# Substitutions in a minibinder against a VapC45 PIN-like protein

The target was the VapC45 PIN-like domain-containing protein from Lichenibacterium.

Target sequence: MNVVFDHGTPPRLAATLDGHLSPSGGRAVHVGDLPCGRHPSDIAWIEHLRGTGLAWTLVTGDLRLQRVPIRRFAFRQAGLGGILLAGAFQALEVDAQASLLLRRWPDVEALVGPAAPPFLFELPGGRSSPLRALSL

Starting binder sequence: SADPETLQILKAVLTPKMLRMFMAYLEEGLGGGRKTYEEALEIAEAARREVELTPEQARNLDEFIAFAKRKIAEA

Modelled complex:
Amino acid sequence: MNVVFDHGTPPRLAATLDGHLSPSGGRAVHVGDLPCGRHPSDIAWIEHLRGTGLAWTLVTGDLRLQRVPIRRFAFRQAGLGGILLAGAFQALEVDAQASLLLRRWPDVEALVGPAAPPFLFELPGGRSSPLRALSL
Amino acid sequence: SADPETLQILKAVLTPKMLRMFMAYLEEGLGGGRKTYEEALEIAEAARREVELTPEQARNLDEFIAFAKRKIAEA
């Protein structure tokens, strides 16, 4: 599974998940670490990832991805899968976020594996609460 | 409510095809009544005020705005 964390997420989450995924051939990257660097518009990193020919899942904490119609439309048109970190998840300290992310990752994989992009699932802040599919 | 990242995304979709698809998306999600076109208008007018546009982008956006206003008047 190939995962990209947007620049608003803690870079440590991407590093932690990458260590978890790499033995099985998966990858997690933070957009700040991509060769294209950070761009004001984010278009450069999306096109970079498309050029890999791999399916990428976005992880973001920006709730406006789902709430704002033009953002939701643009995400849908990009044909991406996404994981939205709930506010309760983001309220945790970074160490707790990293620990919870690893605990919950099997649940994420179970949903993402059979899903066809575009999709969006919310990762809650609980240790066992179900992930929720969000409307696009 | 238009934040800077939302406005950059909107600028990226200011072609006639993408604007038609976005309008259809709003109609499907909100039902195609007055509220649908008021939502479209709010987004488009914020972009018109706050985003630096090429002449072509401005023309496309003005046509989208005019369409939304006409639909509101018909409702």

Nothing was measured at the bench: all structures and changes in binding are a model's predictions.

## 1. I43L

Binder Ile43, in helix 3, only grazed target Pro69. Replacing it with leucine gave a large predicted loss, so the starting sequence remained the working design. The mutant could not be placed reliably on the target. So faint a contact does not explain this; moving the side chain's branch may have disturbed the binder's own packing.

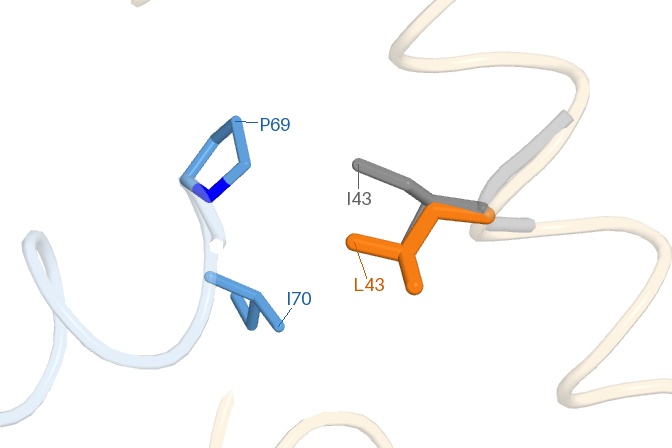
I43L near target Pro69 and Ile70, with the old side chain in gray, the new one in orange and target residues in blue. Throughout, dashed lines are the polar contacts of just the one model drawn; the text goes by what most predictions agree on, which may be fewer bonds.

## 2. E39Q

Binder Glu39, also in helix 3, made marginal contact with target Pro69. With glutamine there, predicted affinity increased, and E39Q entered the working design. Gln39 packed against Pro69. A neutral amide is probably easier to settle against a nonpolar ring than a carboxylate, which is costly to strip of water.

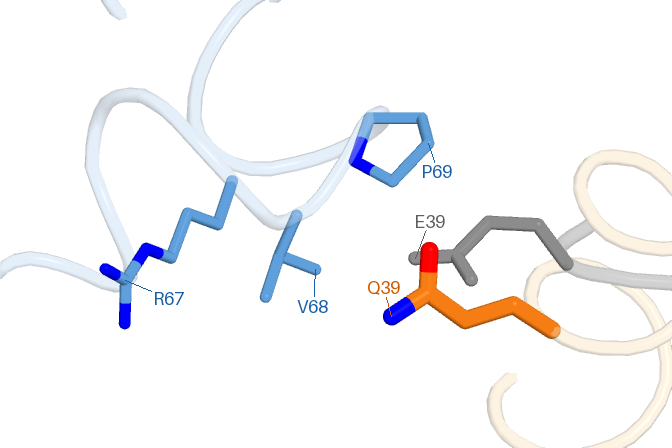
E39Q beside target Arg67, Val68 and Pro69.

## 3. Y25W and L30I

In binder helix 2, Tyr25 hydrogen-bonded to target Arg72 and lay against Phe73 and Arg76, while binder Leu30 rested on target Pro69. The double mutant was far inferior by the score. No dependable bound arrangement emerged. Tryptophan adds bulk and lacks the hydroxyl, and isoleucine branches close to the backbone; either could have spoiled the fit.

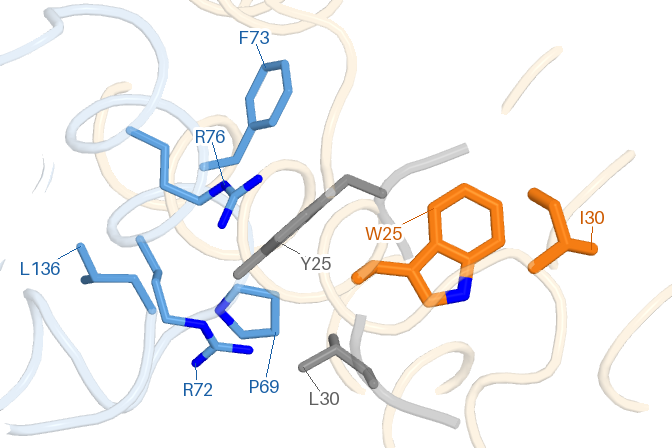
Y25W and L30I with target Pro69, Arg72, Phe73 and Arg76.

## 4. I9T

Ile9, in binder helix 1, packed against target Ile70 and Arg71. The threonine mutant was predicted to bind much more weakly, and its position on the target was uncertain. Threonine keeps the branched shape but is smaller and polar, so it probably covered this nonpolar surface poorly.

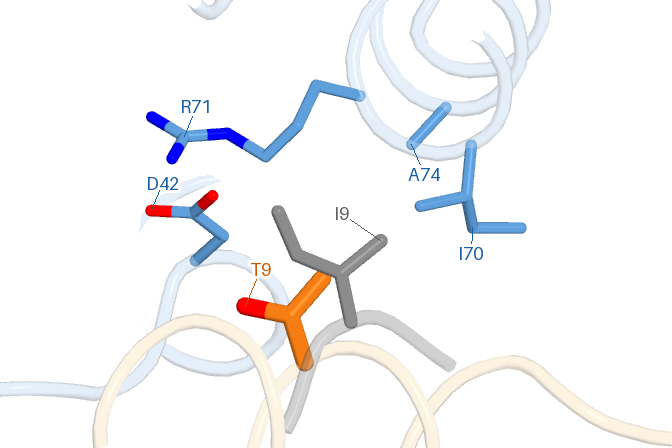
I9T among target Asp42, Ile70, Arg71 and Ala74.

## 5. D3L

Asp3, in the binder's N-terminal loop, lay against target Arg64 and formed salt bridges with both Arg64 and Arg71. Predicted affinity decreased sharply with leucine. Leu3 found no lasting partner, and the binder shifted: its Glu5 hydrogen-bonded to target His7 and its Gln8 met target Asp42, while its Ile9 left target Ile70 and Arg71 and its Ala12 left target Ile43. The salt bridges had probably helped hold helix 1 in register.

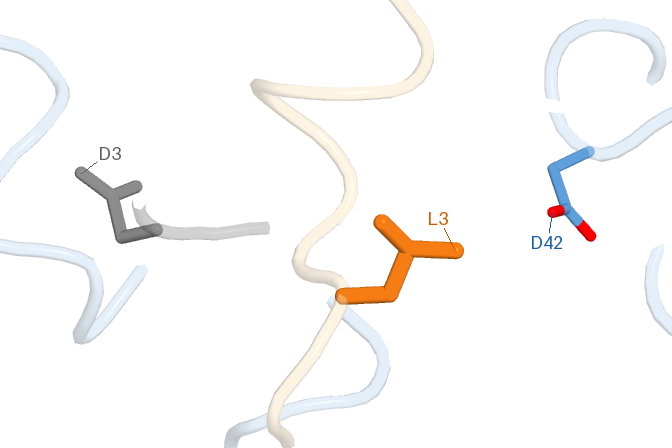
D3L shown with target Asp42.

## 6. M21L

Binder Met21, in helix 2, leaned on target Phe73. Leucine brought a large predicted loss, leaving no trustworthy model of the complex. Hydrophobicity alone was evidently not enough here. The branched leucine may have fitted less easily than the flexible methionine, though no contacts were available to confirm that.

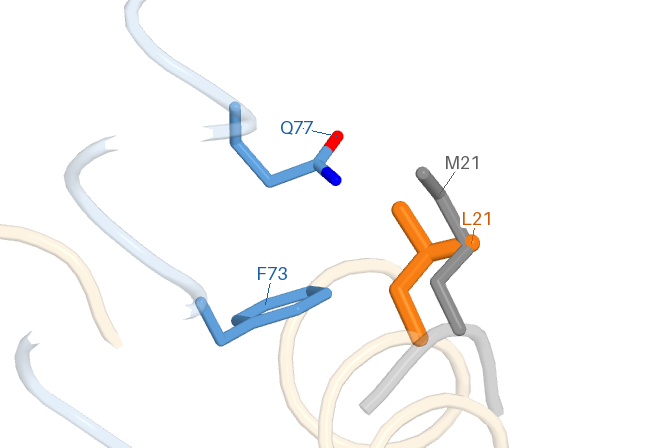
M21L next to target Phe73 and Gln77.

## 7. L26K

Leu26, in binder helix 2, just brushed target Pro69. By the score, the lysine mutant was far inferior to the working design, and it had no well-defined binding mode. The light contact hardly accounts for that. A charge here may have upset the binder's core or been unwelcome near the target's many arginines.

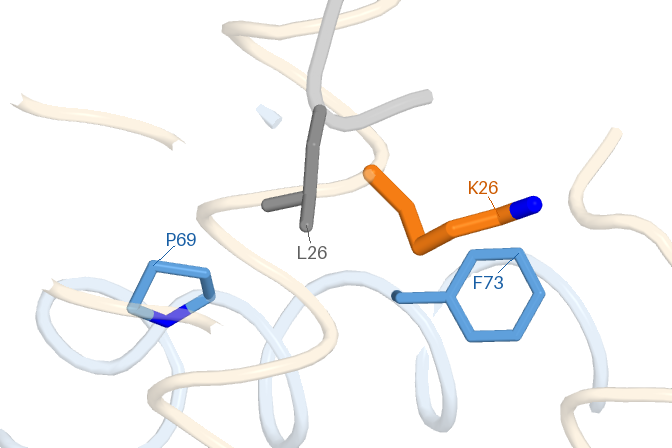
L26K with target Pro69 and Phe73.

## 8. Y25F

Binder Tyr25 offered a hydrogen bond to target Arg72 and its ring to Phe73 and Arg76; phenylalanine removed only the hydroxyl. Predicted affinity decreased steeply. The mutant did not dock convincingly, which suggested that the hydrogen bond helped locate helix 2, at least in this version of the binder.

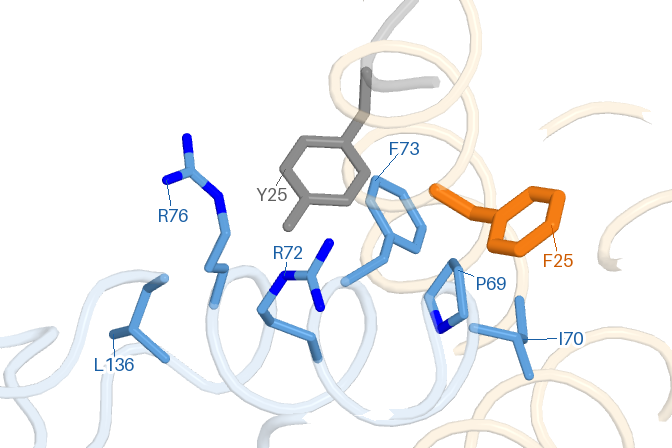
Y25F amid target Pro69, Arg72, Phe73, Arg76 and Leu136.

## 9. T6Y

Thr6, in binder helix 1, hydrogen-bonded to target Arg71. With tyrosine in its place, the binder was predicted to bind far more weakly and could not be positioned with any certainty. The large ring probably did not fit where a short side chain had reached the arginine.

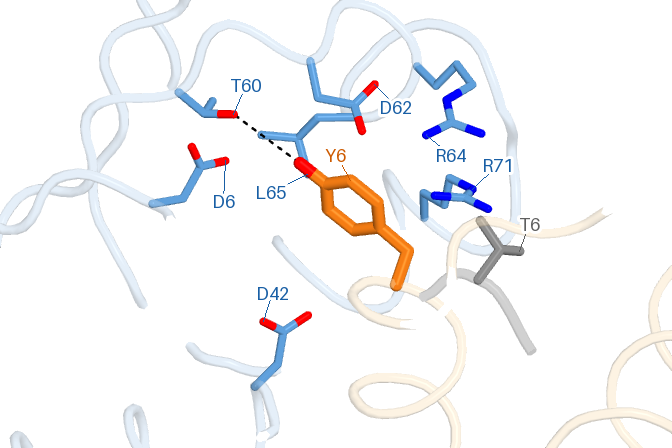
T6Y with target Asp42, Asp62, Arg64, Leu65 and Arg71.

## 10. I9G

This substitution removed the side chain that binder Ile9 laid on target Ile70 and Arg71. The result was a large predicted loss, with no reliable complex. As with threonine, lost hydrophobic packing was a likely cause, and glycine may also have loosened helix 1.

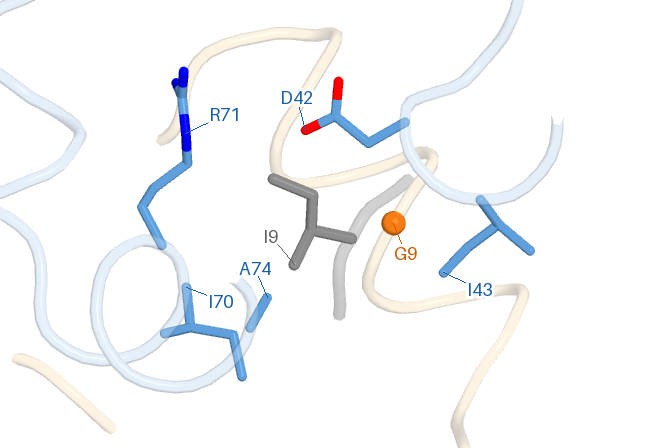
I9G near target Ile43, Ile70, Arg71 and Ala74.

## 11. L30M

Binder Leu30, toward the end of helix 2, sat against target Pro69. The methionine mutant proved far inferior by the score, and its placement was unresolved. Leucine's compact shape may have mattered, but the contacts did not explain so large an effect from so conservative a substitution.

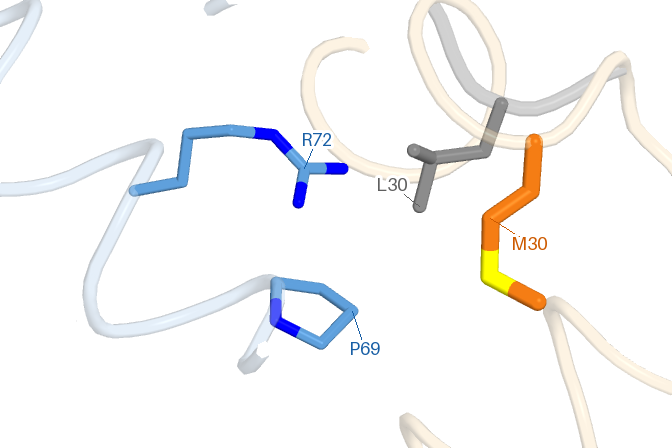
L30M beside target Pro69 and Arg72.

## 12. M21Q and F22K

In binder helix 2, Met21 touched target Phe73, and its neighbor Phe22 spanned target Pro69, Ile70 and Phe73. Making both polar decreased predicted affinity greatly. No credible bound structure was obtained. A lysine facing that hydrophobic patch was a plausible cause, although its effect could not be separated from the glutamine's.

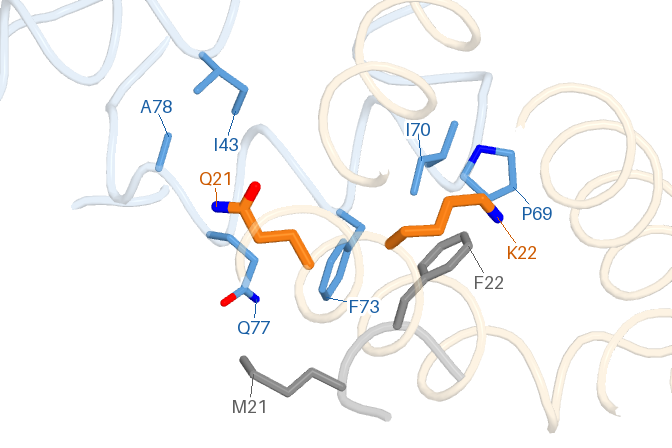
M21Q and F22K with target Pro69, Ile70, Phe73 and Gln77.

## 13. M21G and A40S

Binder Met21 rested on target Phe73, whereas Ala40, in binder helix 3, had no persistent contact with the target. This mutant was predicted to bind more tightly, and both substitutions joined E39Q in the working design.

Gly21 only skimmed target Phe73, as Ser40 did target Pro69. Elsewhere, binder Leu26 and Thr36 now packed against Pro69, and binder Ile9 reached target Ile43. Binder Ala12 and Val13 lost their contacts with target Ile43 and Phe73, respectively. The gain may have come from the helices settling a little differently, but neither substitution was tested alone.

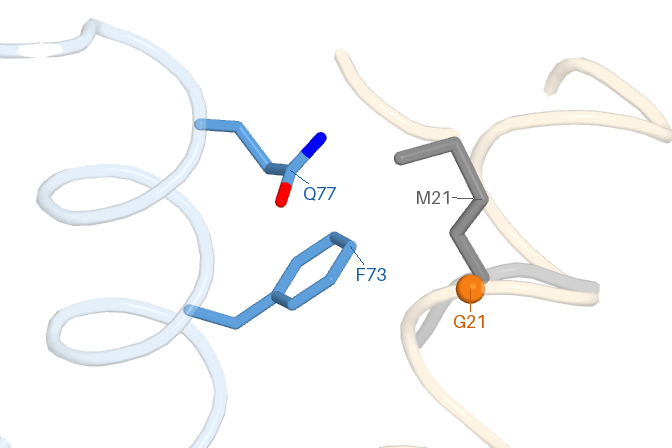
M21G next to target Phe73 and Gln77.

## 14. T6D

Aspartate replaced binder Thr6, a hydrogen-bond partner of target Arg71. The mutant was inferior by the score to the new working design. Asp6 did form a salt bridge with Arg71, but binder Glu5 came close to the like-charged target Asp42, and target Ile43 touched binder Ala12 instead of Ile9. With binder Asp3 and Glu5 already serving Arg71, another acid probably added too little to offset these changes.

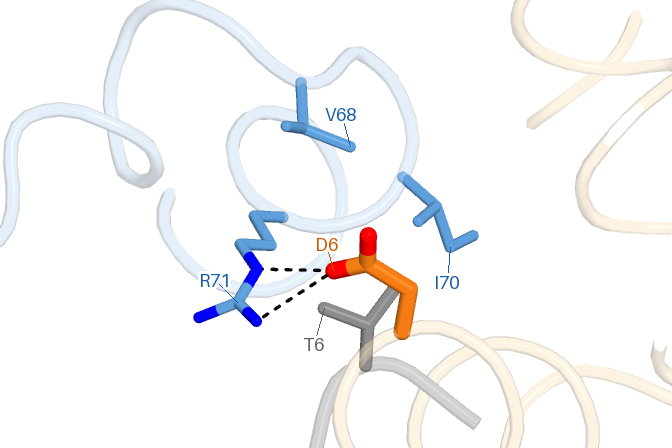
T6D with target Val68, Ile70 and Arg71.

## 15. Q8I and G21D

Gln8, in binder helix 1, lightly touched target Ser41 and Ile43, and binder Gly21 scarcely reached target Phe73. Together the substitutions produced a predicted loss. Ile8 kept only a faint contact with Ser41, while Asp21 packed against Phe73. A carboxylate against an aromatic ring may have been unfavorable, as may an isoleucine with little to bury itself against.

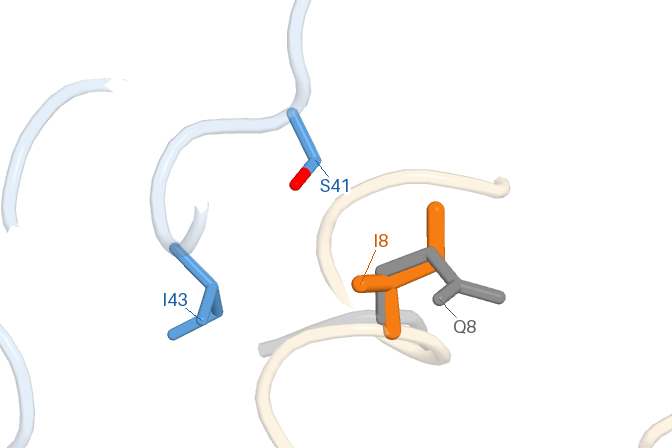
Q8I beside target Ser41 and Ile43.

## 16. D3L

Leucine again replaced binder Asp3, which still bridged target Arg64 and Arg71 in the updated working design. Predicted affinity decreased by a wide margin. Leu3 held no stable contact and the binder moved, so that its Glu5, Ile9 and Leu26 lost their packing against target Arg71, Ile43 and Pro69, respectively. Similar behavior in two backgrounds supported an anchoring role for Asp3.

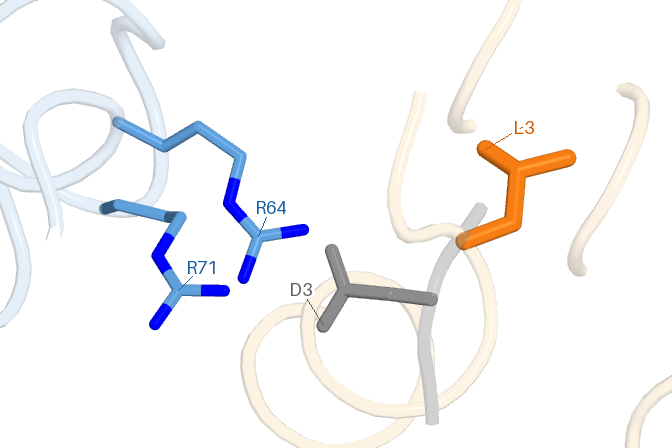
D3L with target Arg64 and Arg71.

## 17. D3S and Y25F

Binder Asp3 paired with target Arg64 and Arg71. Binder Tyr25 hydrogen-bonded to target Arg72 and packed against Arg72, Phe73, Arg76 and Leu136. The double mutant was predicted to bind more weakly.

Ser3 hydrogen-bonded to Arg64 in place of the salt bridges, and binder Thr6 gained packing against Arg71. Phe25 lost the hydrogen bond and Leu136 but reached target Pro69, which binder Leu26 and Leu30 gave up. Weaker polar anchoring at either site could account for the loss. Unlike mutant 8, this one kept a defined complex, so the hydroxyl was not always required for docking.

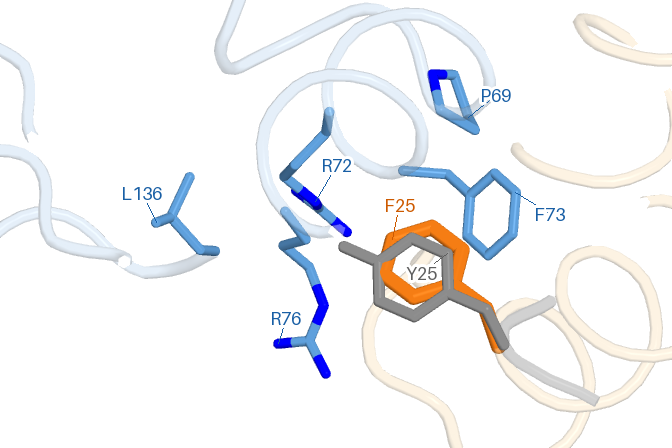
Y25F among target Pro69, Arg72, Phe73, Arg76 and Leu136.

## 18. I9M

In the working design, binder Ile9 nestled against target Ile43, Ile70 and Arg71. Methionine led to a predicted loss. Met9 lay against target Asp42 and Ala74 instead. Binder Ala12 regained target Ile43, and binder Glu5 lost its packing against Arg71 while gaining a salt bridge to target Arg64. The longer, unbranched chain apparently missed the hydrophobic spot that isoleucine filled.

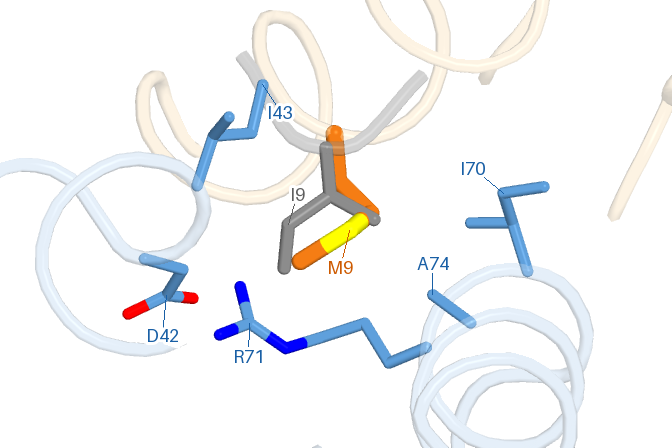
I9M with target Asp42, Ile43, Ile70, Arg71 and Ala74.

## 19. F22I and Q39Y

Binder Phe22 covered target Pro69, Ile70 and Phe73, and binder Gln39 met Pro69 from helix 3. This mutant was far inferior by the score and had no reliable placement. Isoleucine may have been too small to replace the ring, or tyrosine too bulky beside the proline; the pair did not reveal which.

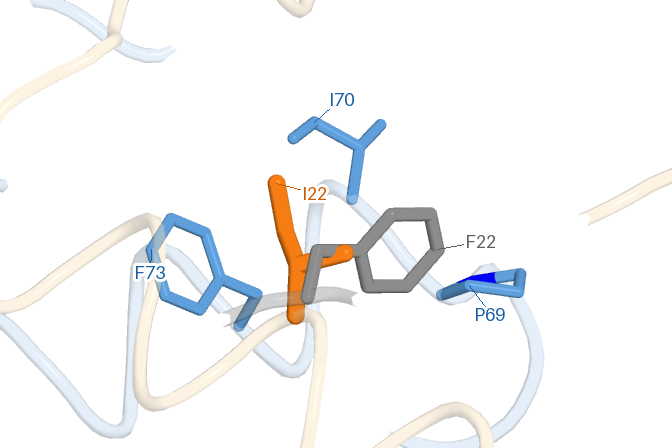
F22I facing target Pro69, Ile70 and Phe73.

## The final design

The best design was mutant 13, which carried M21G, E39Q and A40S. It was predicted to bind far more tightly than the starting binder, and its interface was modelled with confidence.

Final sequence: SADPETLQILKAVLTPKMLRGFMAYLEEGLGGGRKTYEQSLEIAEAARREVELTPEQARNLDEFIAFAKRKIAEA

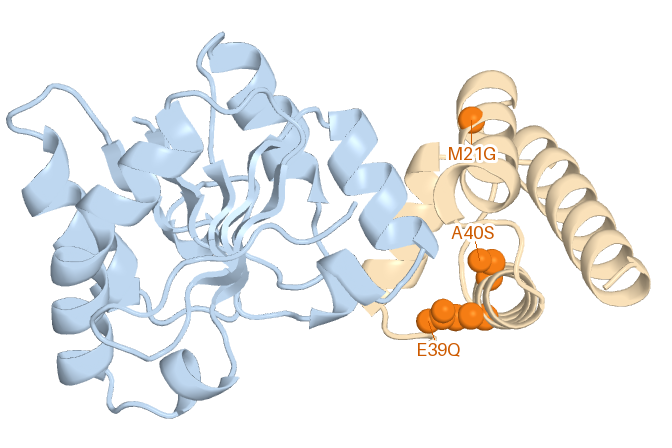
The final complex, with the target in pale blue, the binder in pale orange and the substitutions M21G, E39Q and A40S as orange spheres.

## What the predictions favored

The predictions favored close hydrophobic cover of target Pro69, Ile70 and Phe73. Binder Phe22 spanned that patch, and both mutants that replaced it fared badly, though each carried a second substitution. Binder Ile9 was preferred to threonine, glycine and methionine against target Ile70 and Arg71. Binder Leu10, Val13 and Met18 completed the cover but were never varied. Around Pro69 lay binder Leu26, Leu30, Thr36 and Gln39, with neutral glutamine preferred to glutamate at position 39.

The target's arginines were best met by specific polar groups on the binder: an acid at position 3 for Arg64 and Arg71, a small neutral hydrogen-bonding threonine at 6 for Arg71, and tyrosine at 25 for Arg72. Binder Glu5 also paired with Arg71, but a further acid at 6 was disfavored. Position 21 needed no side chain, at least alongside Ser40.

In the binder, the predictions argued against leucine at 3 or 21, a bulky ring at 6, a positive charge at 26 and removal of the hydroxyl at 25. Even L30M and I43L brought large predicted losses, so side-chain shape appeared to matter along with hydrophobicity.